The starting design is a nanobody (VHH) directed against an archaeal DUF371 domain-containing protein.

Target sequence: MKNNSLYEVIFAHGHKNILASHKTTIEFTKDLELSKKGDCIVAVASSKSLIELNDEFKKRLKKNNSKLAIIIEIEGLTEKIIANGTPKLLLSNTREIVIRKSDYIDDRTLAIKADKAACDLSANLRKKLKDPKKIVKITLWIN

Starting nanobody: QVQLQESGGGLVQPGGSLRLSCAASGTISNIQMLGWYRQAPGKERELVASITRAGSPYYAESVEGRFTISRDNVKNTLYLQMNSLKPEDTAMYYCRDFQSDSWGQGTQVTVSS

Predicted starting complex, target first:
């Protein structure tokens, strides 16, 4: 446990139908199935949903202008997304986690004003996400 | 820090069954994801199945319908029930704790007539 920072770690899988082409969002889901219509989804079979995040982490994320780093790792490749929390977050959805470039909030929203969406992930990382046998590690970090 | 040890491998004829166990040295109830991997001679180690803390399984396509992963958080044990075994399932089988990135030493499964 880090003394001055809060972390959450989530594990998930790739999927053959991951497109990662959505221009404004990134999504992780507990669902095992993914149709080609899910262009924001970048990981499936997630080990946690929003409701399962630690309460202290949720409290810190809900502070005004909180800064969240989301680190996606697969087979040695990493991508870092910077986004904001806000007191308006619900953090209650049981299946999905969505990171948004906009400031729109629903019960799936983890963070807003993100600097990257699914389409902004590197081409090599998006290619690796297409393999369902690959483990995706997602680290959520608040300083 | 979790130490893992597999057992239950062996020699079996095609169509047969084996049940693998992975005993953990510590409590696994807090471990978000545990899994089974396998490595056949000359091949890369590949994921066979994983299971979340809540018991939600995920299977490689090659084993889905034939293998069942489960975990017993009271006994601190991960299981792999392998049915309808094929020669292609011959491999060293490893359990993994994704949280600590710990591996067991493996148990050999050989499917041969």
């Amino acid at each position: 446990m880090k003394n001055n920072s809060l972390y959450e770690v989530i594990f998930a899988h790739g999927h053959k139908n991951i497109l990662a082409s959505h221009k404004t969002t990134i999504e992780f889901t507990k669902d095992l199935e993914l149709s080609k219509k899910g262009d924001c989804i970048v990981a499936v079979a997630s080990s946690k949903s929003l409701i399962e995040l630690n309460d202290e982490f949720k409290k810190r994320l809900k502070k005004n202008n909180s800064k969240l780093a989301i680190i996606i790792e697969i087979e040695g490749l990493t991508e870092k997304i910077i986004a904001n929390g806000t007191p308006k977050l619900l953090l209650s959805n049981t299946r999905e986690i969505v990171i948004r470039k906009s400031d729109y909030i629903d019960d799936r929203t983890l963070a807003i004003k993100a600097d990257k969406a699914a389409c902004d992930l590197s081409a090599n990382l998006r290619k690796k996400l297409k393999d369902p046998k690959k483990i995706v590690k997602i680290t959520l970090w608040i300083n | 820090q979790v130490q893992l040890q597999e057992s239950g491998g062996g020699l079996v004829q095609p169509g047969g069954s084996l049940r693998l166990s992975c005993a953990a040295s510590g409590t696994i109830s807090n471990i978000q994801m545990l899994g089974w991997y396998r490595q056949a001679p000359g091949k890369e180690r590949e994921l066979v199945a994983s299971i979340t803390r809540a018991g939600s399984p995920y299977y490689a396509e090659s084993v889905e319908g034939r293998f069942t992963i489960s975990r017993d958080n009271v006994k601190n044990t991960l299981y792999l029930q392998m049915n309808s075994l094929k020669p292609e399932d011959t491999a060293m089988y490893y359990c993994r704790d994704f949280q600590s990135d710990s591996w067991g030493q493996g148990t050999q499964v050989t499917v041969s007539s």

Residues are numbered sequentially along each chain, not by an antibody scheme. All structures and outcomes are computed rather than measured, so any effect on binding is a prediction that may be mistaken.

The nanobody sits across the target's strand residues V9, F11, H13 and I135 and the neighbouring loops. In CDR1, Q32 rests against target F11 and K48 and hydrogen-bonds to S47 and the V9 backbone, while M33 also meets F11. In CDR2, S50 hydrogen-bonds to target H13, T52 lies against S47, and Y58 covers H13, A45 and P132, with hydrogen bonds to the backbones of G14 and P132. F98 of CDR3 spans target F11 and I135. From the framework, E46 forms a salt bridge with target K133, and L47 leans on the same lysine. Each candidate mutates the nanobody and is compared with the incumbent, the best design up to that point.

The first candidate, S50→T, adds a methyl group to the serine that hydrogen-bonds to target H13. It is superior by the score and becomes the incumbent. Threonine keeps the bond and also packs against the histidine, which probably explains the gain, although nanobody Q32 loses its hydrogen bonds to target V9 and S47.

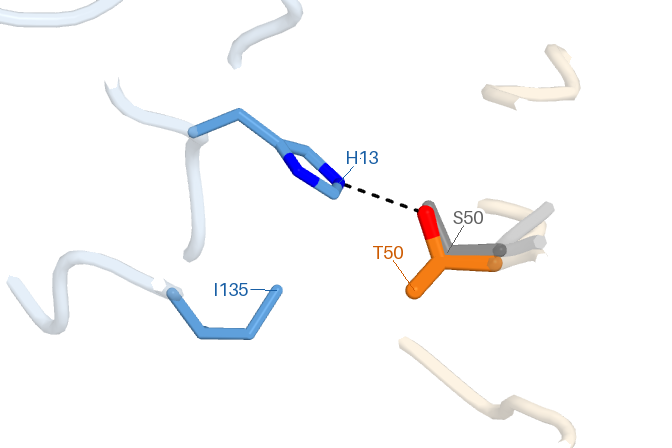
S50→T beside target H13 and I135, with the old side chain in gray, the new one in orange and target residues in blue. Throughout, dashed lines are the polar contacts of just the one model drawn; the text goes by what most predictions agree on, which may be fewer bonds.

A54→K replaces a CDR2 alanine that only grazes E52, on a target helix. The score finds this candidate inferior. The lysine does form a salt bridge with E52, but it also brings its positive charge close to target K30. That repulsion, with the cost of ordering a flexible side chain, may outweigh the new pairing.

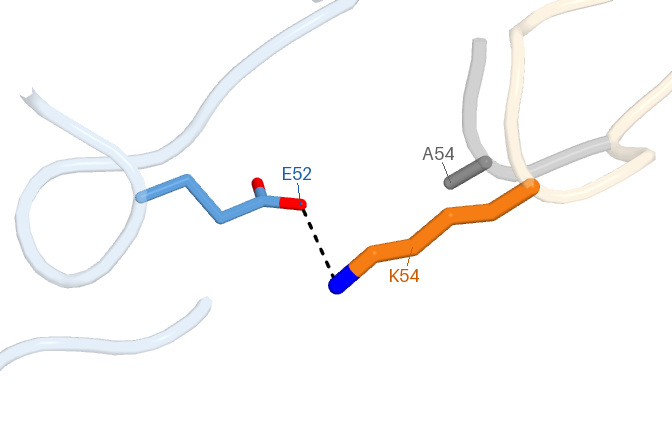
A54→K and target E52.

T50→I exchanges the threonine that both bonds to and packs against target H13 for another β-branched residue. The result is far inferior by the score, and no reliable binding pose emerges. Isoleucine is larger and has no hydroxyl, which suggests that the threonine's value lies in its hydrogen bond, its compactness, or both.

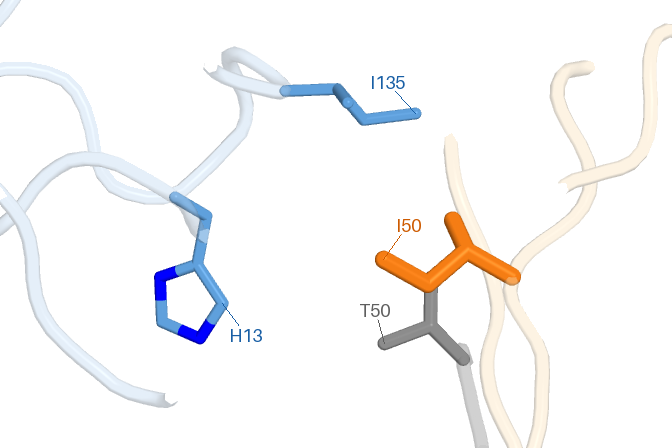
T50→I with target H13 and I135.

In CDR3, Q99→F puts an aromatic ring in place of a glutamine at the very edge of target F11. This candidate is far inferior by the score, and its placement on the target is uncertain. A rigid ring may be hard to accommodate here, but there are no dependable contacts to confirm that.

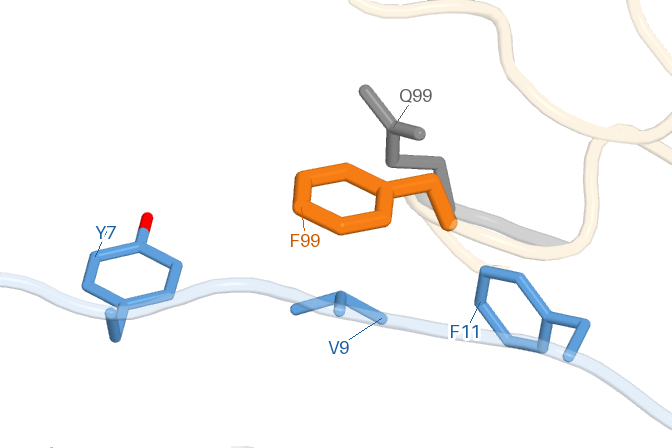
Q99→F, laid onto the incumbent's pose, near target Y7, V9 and F11.

T52→L alters the CDR2 threonine that lies against target S47. By the score it is inferior by a wide margin, with no well-defined complex. Leucine reaches farther from the backbone than threonine, and may find too little room against this target loop.

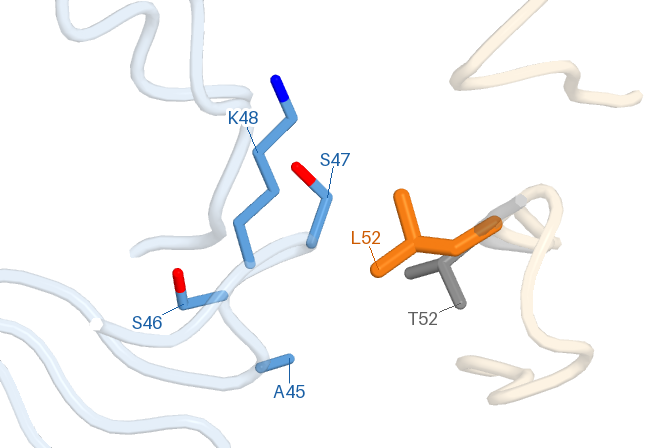
T52→L, superimposed on the incumbent's pose, beside target A45, S46, S47 and K48.

F98→R substitutes arginine for the phenylalanine spanning target F11 and I135. The candidate is far inferior by the score and cannot be docked with confidence. Both target side chains are nonpolar, so a charged group would probably give up water here without gaining a partner.

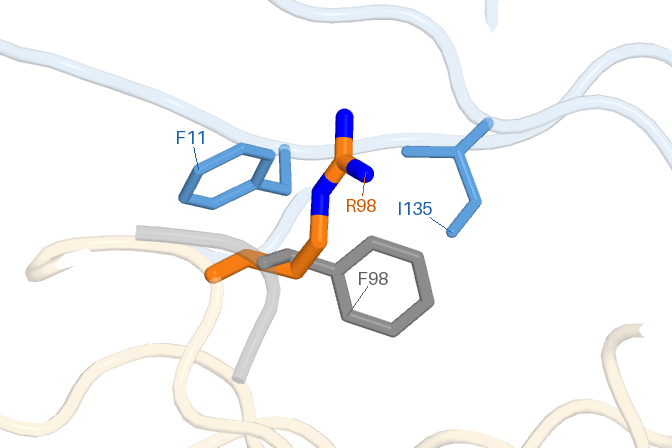
F98→R with target F11 and I135.

At the same position, F98→Y adds a hydroxyl to the ring that contacts target F11 and I135. It proves inferior by the score. Tyrosine keeps both contacts, nanobody Q32 regains its hydrogen bonds to target V9 and S47, and nanobody Q99 settles against F11. These contacts do not explain the decline, though a hydroxyl may be unwelcome on so hydrophobic a patch.

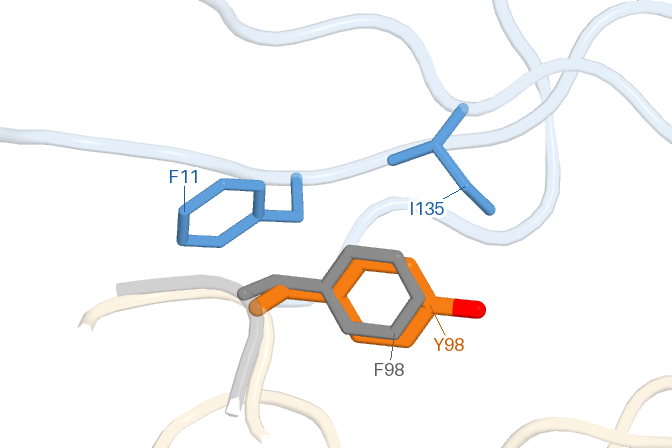
F98→Y against target F11 and I135.

Y58→L changes a tyrosine that, in the incumbent, touches target H13, L32, A45 and P132 and hydrogen-bonds to the P132 backbone. The score rates it far inferior. Leucine retains only the contact with H13, so hydrophobicity alone seems insufficient without the breadth to reach the surrounding loops.

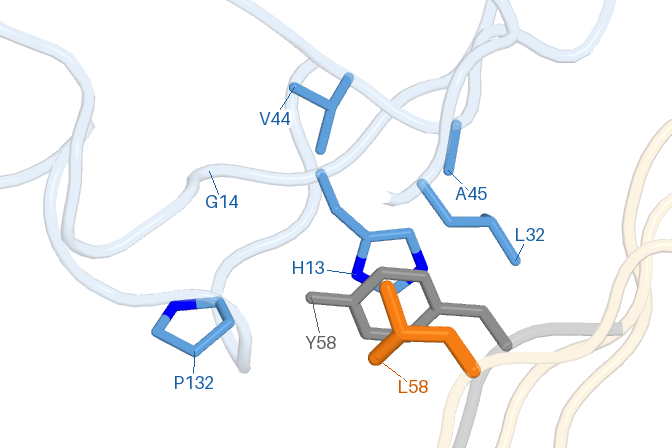
Y58→L among target H13, G14, L32, V44, A45 and P132.

In CDR1, Q32→L removes the amide of a glutamine resting on target F11 and K48. This mutation is inferior by the score. Leucine stays against K48 but loses F11, which nanobody Q99 now contacts. The longer, polar glutamine may better suit a site bordered by both an aromatic ring and a lysine.

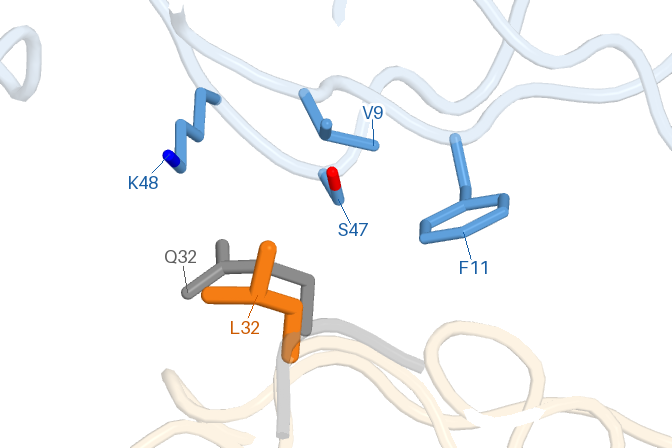
Q32→L near target V9, F11, S47 and K48.

T50→K introduces a long, charged side chain where threonine hydrogen-bonds to and packs on target H13. It is far inferior by the score, leaving the binding mode unresolved. Although lysine can donate hydrogen bonds, its amine lies much farther out. Together with the isoleucine result, this suggests a confined site suited to a short residue with a hydroxyl.

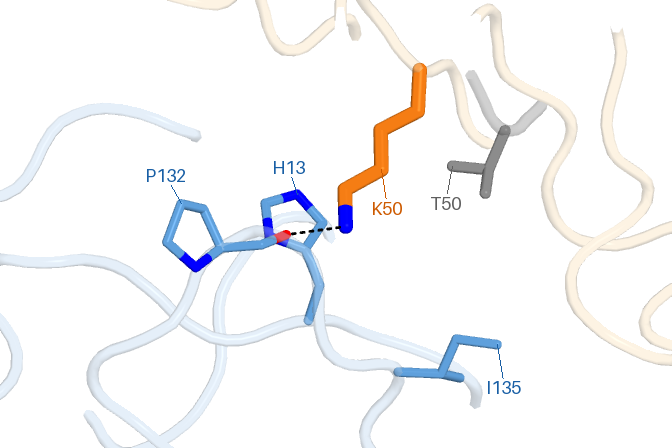
T50→K with target H13, P132 and I135.

Y58→G deletes the side chain that covers target H13, L32, A45 and P132 and bonds to the P132 backbone. Its score marks it as far inferior, and no trustworthy pose is found. Glycine offers no side-chain packing and may also loosen CDR2, consistent with a need for a large ring here.

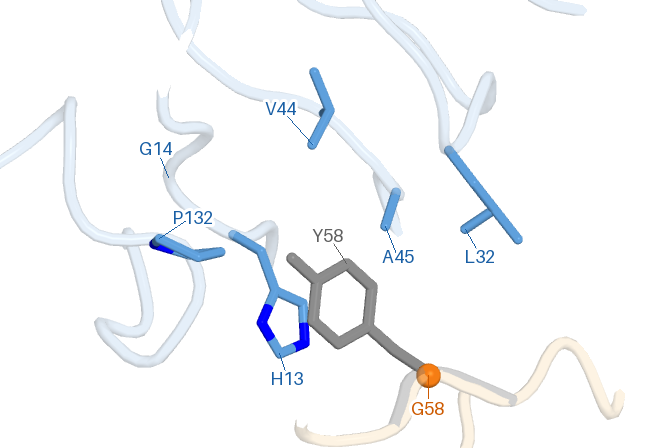
Y58→G, placed on the incumbent's pose, with target H13, G14, L32, V44, A45 and P132.

The adjacent mutation P57→I replaces a proline that makes only glancing contact with target L32. The candidate is inferior by the score. Isoleucine comes no closer to a real contact, and nanobody Y58 loses its packing on target L32 and A45, even as nanobody Q32 recovers its bonds to V9 and S47. The proline may act indirectly, holding the backbone so that its aromatic neighbour sits well.

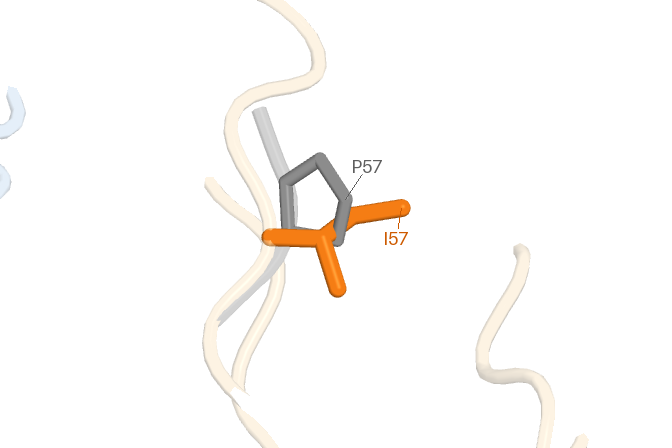
P57→I, with no target residue near enough to be drawn.

T52→P installs a proline in place of the threonine lying against target S47. By the score it is superior, and it is carried forward alongside T50. Proline preserves the S47 contact, nanobody M33 now reaches S47 too, and nanobody Q32 again hydrogen-bonds to V9 and S47. Those bonds also appear in inferior candidates, so they are unlikely to be the whole explanation. More plausibly, proline stiffens CDR2 while staying compact enough to fit where leucine apparently does not.

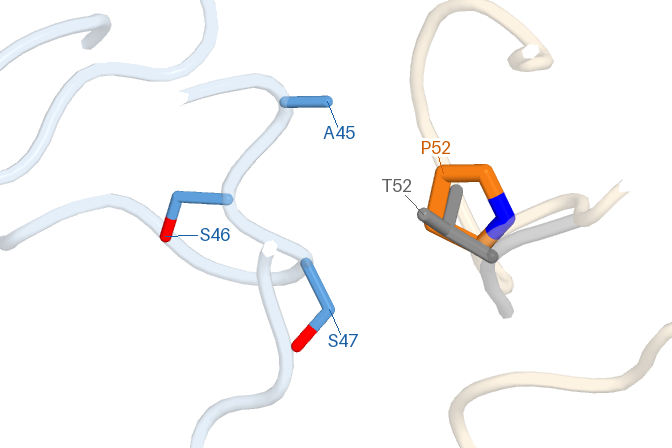
T52→P beside target A45, S46 and S47.

F98→L offers an aliphatic side chain instead of the ring on target F11 and I135. Against the new incumbent, it is inferior by the score. Leucine still touches both residues, and nanobody Y58 gains a hydrogen bond to the target's G14 backbone. The contacts alone do not account for the loss, but a smaller, nonaromatic group probably covers the patch less fully.

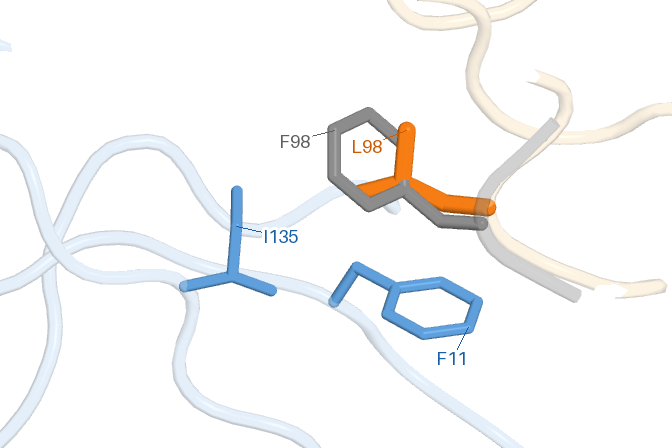
F98→L against target F11 and I135.

Y58→W enlarges the aromatic residue that now packs on target H13 and P132 and hydrogen-bonds to the P132 backbone. This candidate is superior by the score, and W58 joins T50 and P52 in the incumbent. Tryptophan gives up the hydrogen bond but extends the packing to target L32 and K133, while nanobody L47 gains contact with target I135. Taken with the leucine and glycine results, this suggests that broad aromatic coverage matters more here than the tyrosine hydroxyl.

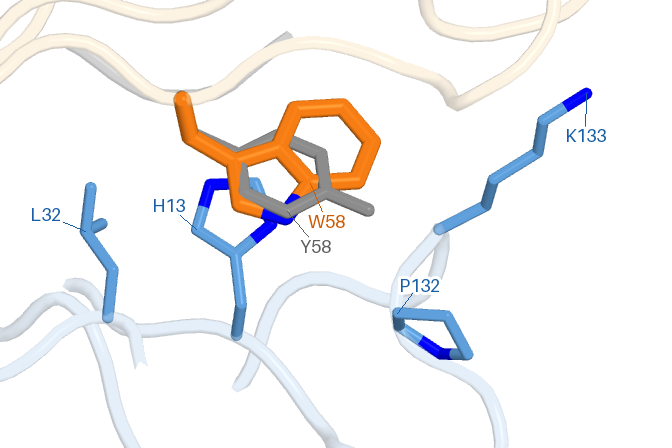
Y58→W among target H13, L32, P132 and K133.

S56→Y brings a large ring to a CDR2 position where serine touches target L32. The score is essentially unchanged, and the incumbent stays. Tyrosine likewise contacts only L32, so much of its added bulk probably faces solvent.

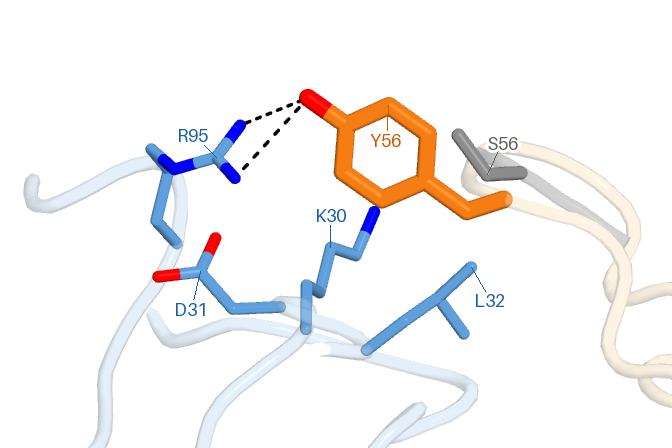
S56→Y near target K30, D31, L32 and R95.

S56→F replaces the same serine, still against target L32, with a ring lacking a hydroxyl. It is about level with the incumbent by the score and is not retained. Phenylalanine packs on target K30 and R95 as well as L32, but contact with such flexible, charged side chains may be worth little.

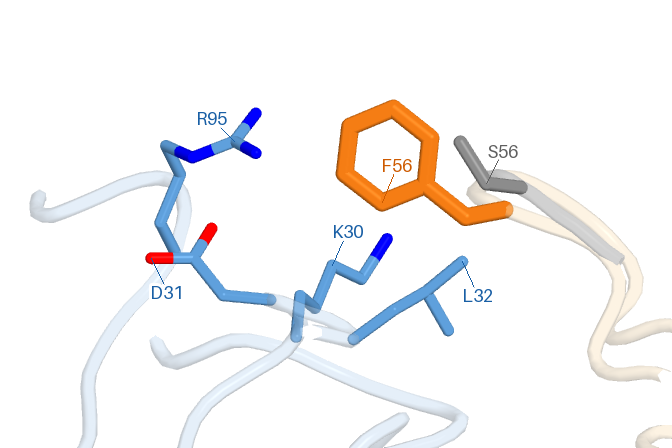
S56→F near target K30, D31, L32 and R95.

The best design overall is therefore S50→T/T52→P/Y58→W, with all three mutations in CDR2. It is far superior to the starting nanobody by the score, and its interface is predicted with confidence. In this model, nanobody Q32 packs on target K48 without its original hydrogen bonds, Q99 meets target F11, and the backbone of nanobody A54 hydrogen-bonds to target K30.

Final nanobody: QVQLQESGGGLVQPGGSLRLSCAASGTISNIQMLGWYRQAPGKERELVATIPRAGSPWYAESVEGRFTISRDNVKNTLYLQMNSLKPEDTAMYYCRDFQSDSWGQGTQVTVSS

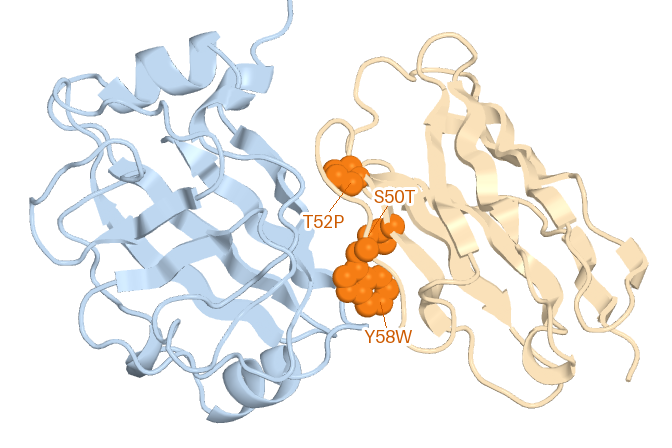
The whole final complex, with the target in pale blue, the nanobody in pale orange and the side chains that differ from the start as orange spheres.

For this target, the predictions favor a binder that combines aromatic coverage with a compact polar contact. Nanobody position 58 does best with a broad ring, tryptophan ahead of tyrosine, lying across target H13, L32, P132 and K133. Position 50 suits a short hydroxyl-bearing residue, preferably threonine, bonded to target H13. Position 98 favors phenylalanine on the nonpolar patch formed by target F11 and I135, over tyrosine, leucine and especially arginine. Position 52 favors a compact proline against target S47, and the nanobody's P57 and Q32 are worth keeping. Nanobody M33, E46 and L47 also contribute contacts, including the salt bridge from E46 to target K133, although none is tested by mutation.

The same predictions argue against shrinking position 58, placing isoleucine or lysine at 50, leucine at 52 or phenylalanine at 99, and adding a positive charge at 54 near target K30. Position 56 tolerates a ring but gains nothing evident from it. Extra contacts do not by themselves bring better predicted binding, and the favored changes are those that refine the fit of residues already seated on the target.